Q: The target is a limonene-1,2-epoxide hydrolase domain-containing protein from Mycobacteriaceae.

Target sequence: MGSSPASAKRRHSAIAGNECPGSGPATTATRIGFTLPQRPAATLAYAGKMTELTGTTVANTRTVEGFLNALQDADYEAADAALADDLVYENVGLPTIHGRARAMKLFRQMEGRAAFEVKIHRIAADGGAVLTERTDALIFGPLRLQFWVCGVFEVHNGRITLWRDYFDFFDMLKATARGLAALVVPSLKAAF

Starting minibinder: SVYQDIFEFVYNQFMLADEDSDEAKEKIRQLKAIADANKDSPDSDLIYVIALAQVFRVYYESQQ

In silico complex, binder last:
């Protein structure tokens, strides 16, 4: 009940011209175009819905970026917090891992042995789905394996429920050959 | 070695997956044991590469 007494009850029509149907006076410039094409109530409801959905998709891209950056930073506590309990982790061509605990067990095996780096080229959300085009690097001491990845994430309630990566077999062969050659010829080492 | 590290990363992906049968997982475990038993061999790197290929073979056969 009760709204701010000063603000809540005022209508300000200086810009929009807005007003009750059928009662607005016609002034030349103001009448046409200045009250805005009045959007029907259903159109305004759609606009409000689209704003809400856009905010959610931005948040979902931020969640995915935060997760990938956490892995790059070896911040496994932050990475773990970004994942849903029922996570599905897929690398196409390898068997699927179900469950956050199992996936984190795999990721934590990198601690002290390997590093992960990621460069996100493009990221876009469509509802709960977040699509990424990336270059990833797996680093084992002097060996850098750098390759292209396209990945799909699902985000629900601020947590990742799916991470599926697609990578090309021939690109992986080239990345491996380059990484090994760079051990002998350091100028061949890949970089972002 | 780098080949051992790559093998173990992929190996753990297979062992942590719940899609593989117990029979397939046991075969994969044996492949690792054989490779690890040869880790000090001059051929260790090649043995891990072969073991990795056999892990994929076991997995693929288990999916048929």

All structures and binding outcomes here come from computation, not measurement.

The first step pairs binder mutations D18L and F56W. What happens?

A: D18 hydrogen-bonds to target H98 and forms a salt bridge with R102, while F56 rests against target L94. The pair scores below the start, which remains the current lead. No reliable pose emerges, so neither mutation can be singled out.

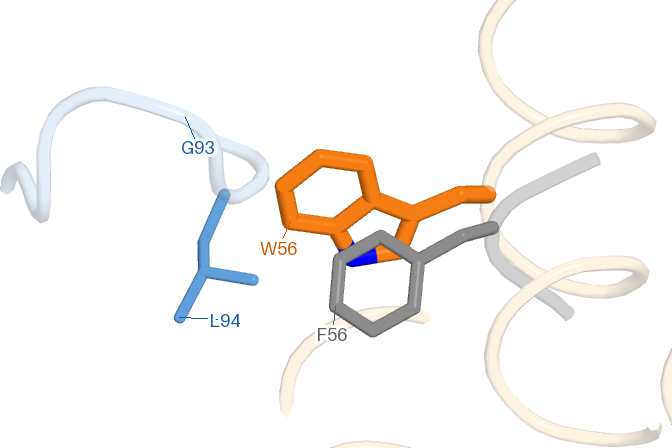
F56W near target G93 and L94, with the old side chain gray, the new one orange and target residues blue. These views use one predicted model apiece and draw its polar contacts as dashes; the text counts only contacts that most of the models share.

Q: What about F56D alone, replacing the ring against target L94?

A: It is predicted to be harmful and is dropped. The pose is uncertain, but a carboxylate probably makes a poor neighbor for leucine.

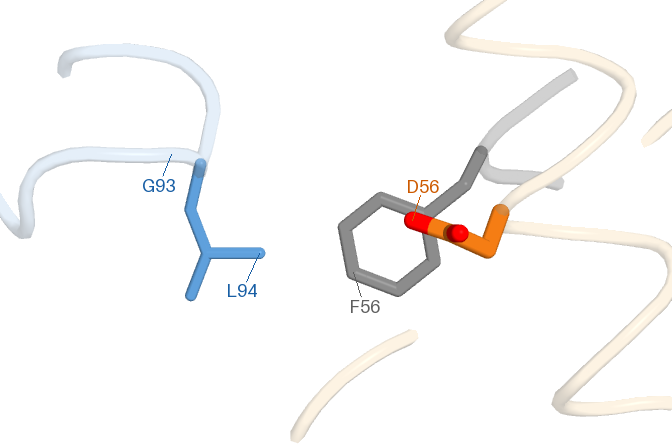
F56D near target G93 and L94.

Q: And D18G, removing the side chain that meets target H98 and R102?

A: That is predicted to be harmless, though it is not adopted. Glycine only grazes target T96 and R102, suggesting that the salt bridge is dispensable.

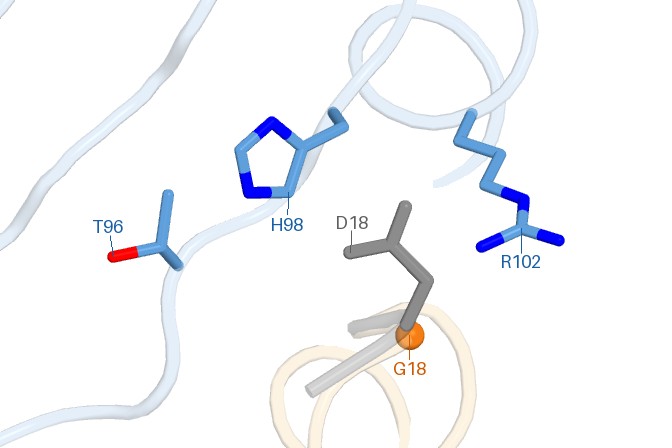
D18G with target T96, H98 and R102.

Q: How does L16R fare in the binder's first helix?

A: L16 nestles against target I97, K105 and L106. Arginine scores far below the current lead and is discarded. It cannot be placed reliably, but its charge may be ill suited to this largely nonpolar patch.

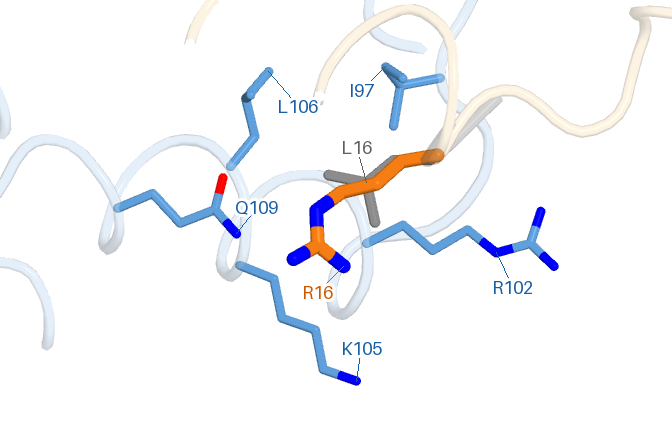
L16R with target I97, R102, K105, L106 and Q109.

Q: What do V2A and D20V do together?

A: V2, in the first helix, touches target L143, and loop residue D20 brushes target P95. The pair is expected to enhance affinity greatly and becomes the current lead. A2 fits against target F140 and L143, and V20 against P95. Binder Y3 and I6 also gain contacts. Closer nonpolar packing at both sites may be responsible, though each mutation's share is unknown.

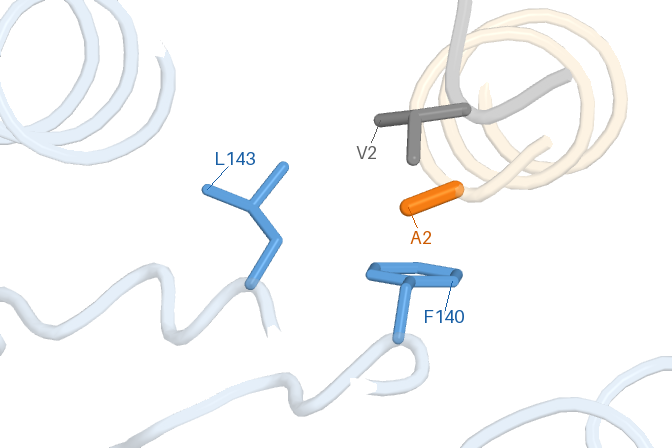
V2A beside target F140 and L143.

Q: Next is A17W, in the binder's loop. What does the alanine touch?

A: It lies against target P95. Tryptophan is predicted to be very damaging, so alanine stays. There is no dependable pose to inspect, but the large ring may simply lack room.

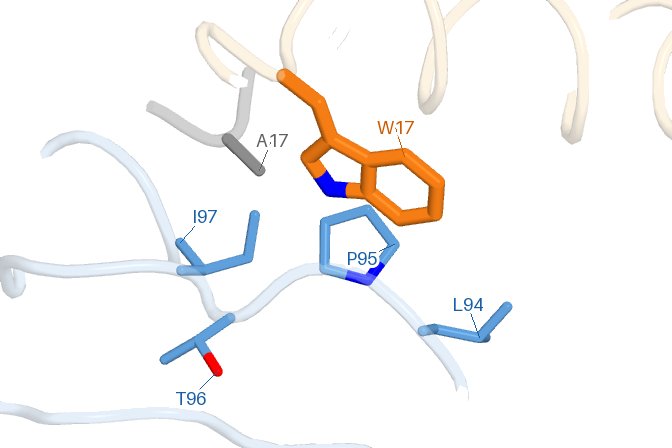
A17W with target L94, P95, T96 and I97.

Q: What does L16R do with A2 and V20 in place?

A: Here L16 contacts target K105 and L106, and its backbone hydrogen-bonds to target R102. Again arginine scores far below the current lead and is rejected. It retains those contacts, while distant binder Y3 loses a hydrogen bond to the target's L180 backbone. The contacts explain little, though repulsion from R102 and K105 is plausible.

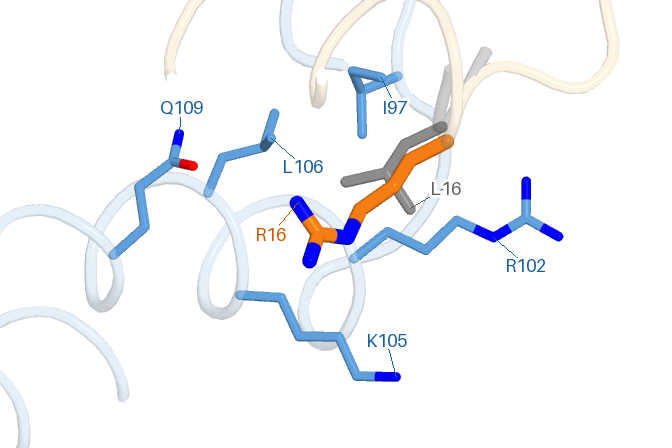
L16R among target I97, R102, K105, L106 and Q109.

Q: And Q13Y, a helical turn away?

A: Q13 sits against target L94, I97 and L106. Tyrosine is predicted to be highly advantageous and joins the current lead. It keeps those neighbors, adds target Y89 and P95, and hydrogen-bonds to N91 and the P95 backbone. The ring probably fills a nonpolar hollow while the hydroxyl reaches polar partners.

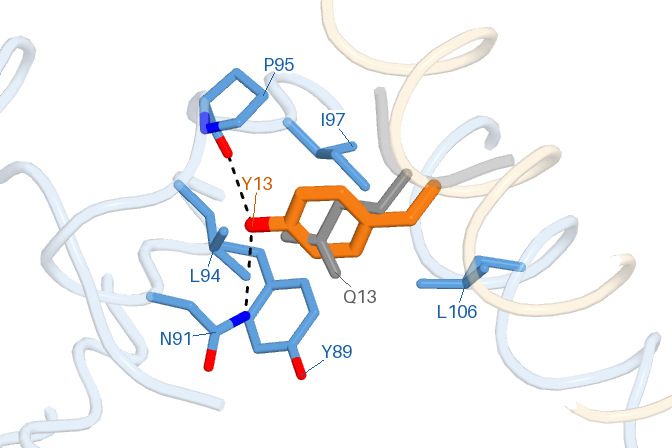
Q13Y with target Y89, N91, L94, P95, I97 and L106.

Q: The next step combines Y13M and E19T. How does it compare?

A: Y13 makes the contacts just described, and loop residue E19 touches target T96 and H98, bonding to the T96 backbone. The pair is expected to reduce affinity and is set aside. T19 preserves that bond, but M13 holds only target L94 and L106. Losing tyrosine's reach is a likely cause, although E19T may contribute.

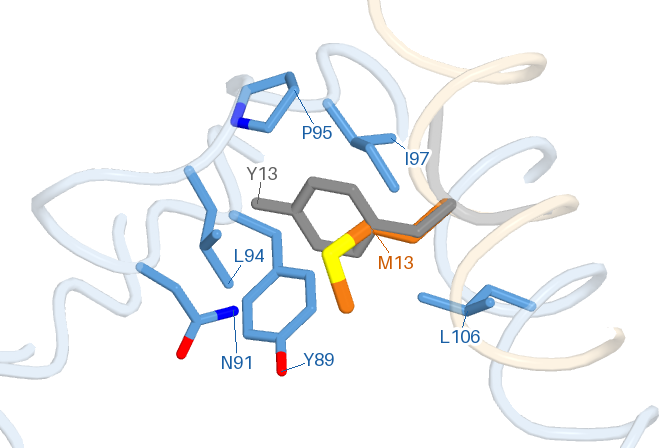
Y13M with target Y89, N91, L94, P95, I97 and L106.

Q: What about D18N with E19D?

A: D18 engages target H98 and R102, and E19 meets target T96 and H98. The mutations are predicted to be tolerated, leaving the current lead unchanged. The salt bridge goes, but N18 bonds to the target backbone at T96 and H98, and D19 at T96. These bonds may compensate.

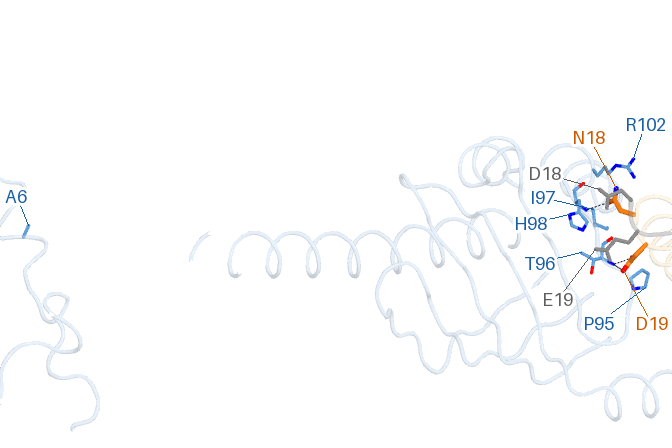
D18N and E19D near target P95, T96, I97, H98 and R102.

Q: How does L16P fare?

A: L16 leans on target R102, K105 and L106. Proline is predicted to be very harmful and is not kept. It only skims R102, and binder I6, F9 and D18 lose contacts too. Lacking a backbone NH, proline may distort the helix as well as sacrifice leucine's packing.

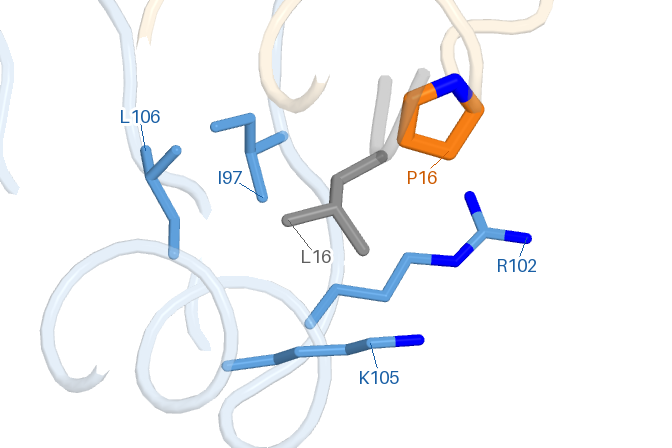
L16P with target I97, R102, K105 and L106.

Q: And I6L with E8D, both in the first helix?

A: I6 lies among target F140, L143 and L145, while E8 hardly reaches target R113. This variant scores above the current lead and replaces it. L6 has the same partners, and D8 now rests against R113 in a salt bridge. Either the charge pairing or leucine's shape could account for the gain.

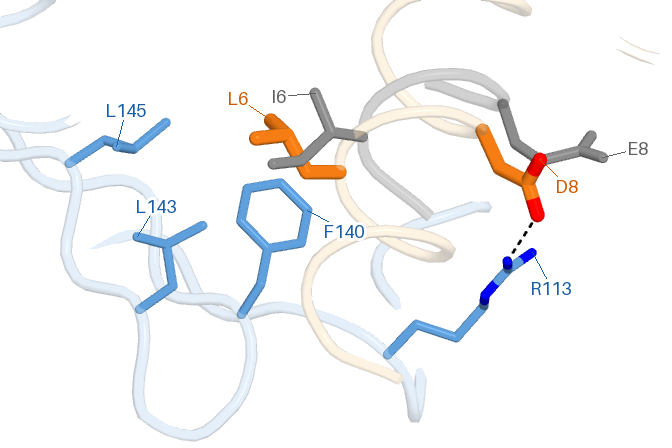
I6L and E8D with target R113, F140, L143 and L145.

Q: What follows from L6M and F56I?

A: L6 occupies that same nonpolar patch, and F56, in the third helix, touches target L94. The variant scores about level with the current lead, which stays. M6 keeps leucine's partners, while I56 has no consistent target contact. Position 6 seems to accept several hydrophobic shapes, and the ring at 56 appears nonessential.

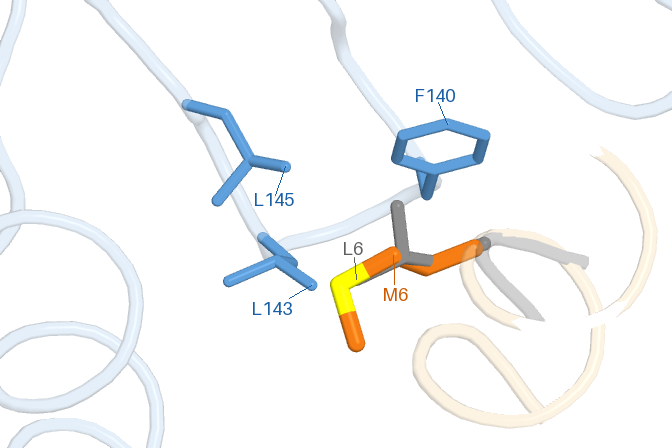
L6M against target F140, L143 and L145.

Q: What about D5Y together with Y13I?

A: D5, in the first helix, touches target F140 and forms a salt bridge with R113. Y13 bonds to target N91 and the P95 backbone. The pair is expected to reduce affinity sharply and is dropped. Both new residues maintain the packing, but that salt bridge and those hydrogen bonds vanish. The polar losses probably matter, in unknown proportions.

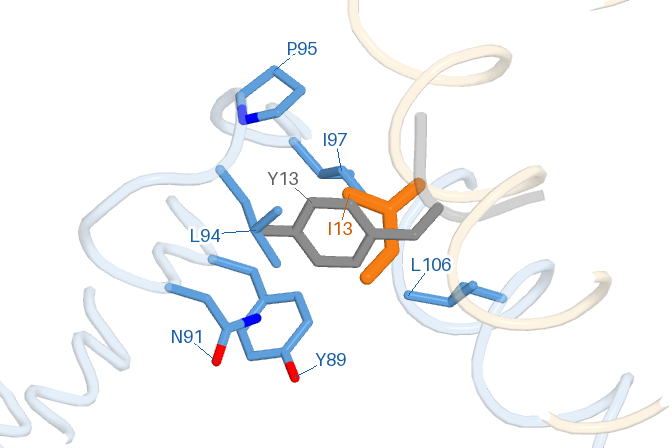
Y13I with target Y89, N91, L94, P95, I97 and L106.

Q: And A17Y with D18Y in the loop?

A: A17 touches target P95, and D18 bonds to target T96, H98 and R102. The variant scores far below the current lead, so neither mutation is kept. Y17 only brushes P95 and T96, while Y18 lies against R102 without aspartate's polar bonds. As with A17W, bulk may keep the loop from settling.

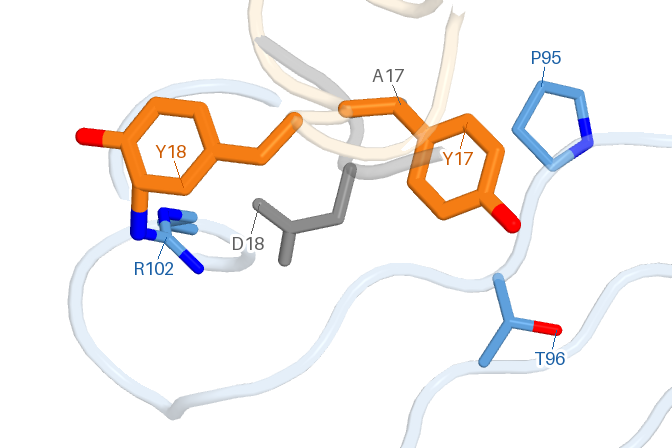
A17Y and D18Y near target P95, T96 and R102, with the old binder overlaid on the new pose.

Q: How do Y3E and N12L fare in the first helix?

A: Y3 contacts target L143, and N12 hydrogen-bonds to target Q109. Together the mutations are predicted to be helpful, and both are carried forward. E3 just grazes target L183, whereas L12 spreads across target K105, L106 and Q109. Leucine plausibly extends the helix's nonpolar face, though its effect cannot be separated from that of Y3E.

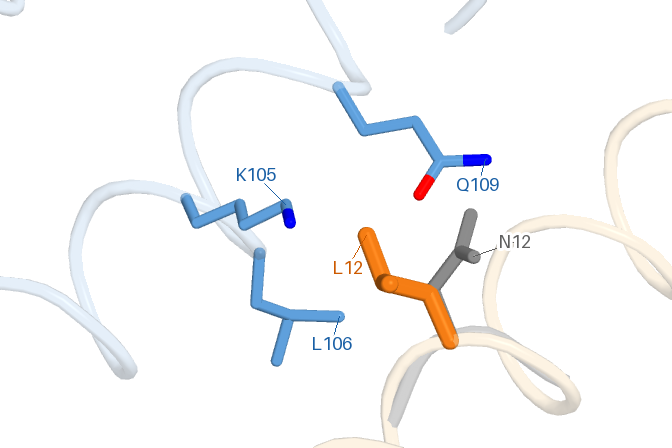
N12L with target K105, L106 and Q109.

Q: Which design ranks highest overall?

A: That last variant, carrying V2A, Y3E, I6L, E8D, N12L, Q13Y and D20V. It scores far above the start, with a confidently predicted interface.

Final sequence: SAEQDLFDFVYLYFMLADEVSDEAKEKIRQLKAIADANKDSPDSDLIYVIALAQVFRVYYESQQ

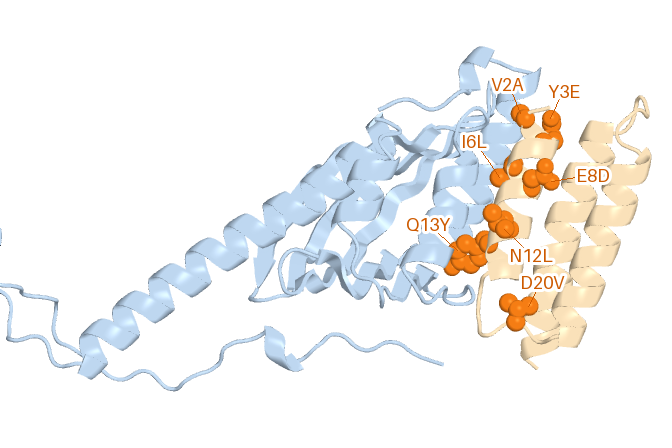
The final complex, with the target pale blue, the binder pale orange and side chains that differ from the start as orange spheres.

Q: So what does this target want from a binder?

A: The predictions favor an interface carried by the binder's first helix and the following loop. The clearest preferences are tyrosine at 13, combining packing with hydrogen bonds to target N91 and P95, leucine at 16 against target L106, and a small residue at 17 against P95.

Evidence from paired mutations supports alanine at 2 and a hydrophobic side chain at 6 by target F140 and L143, leucine at 12, valine at 20, and aspartates at 5 and 8 beside target R113. Binder positions 18 and 19 tolerate modest polar changes, and 56 accepts phenylalanine or isoleucine.

The predictions argue against arginine or proline at 16, large rings at 17, aspartate at 56 and, less directly, side chains at 13 that give up tyrosine's hydrogen bonds.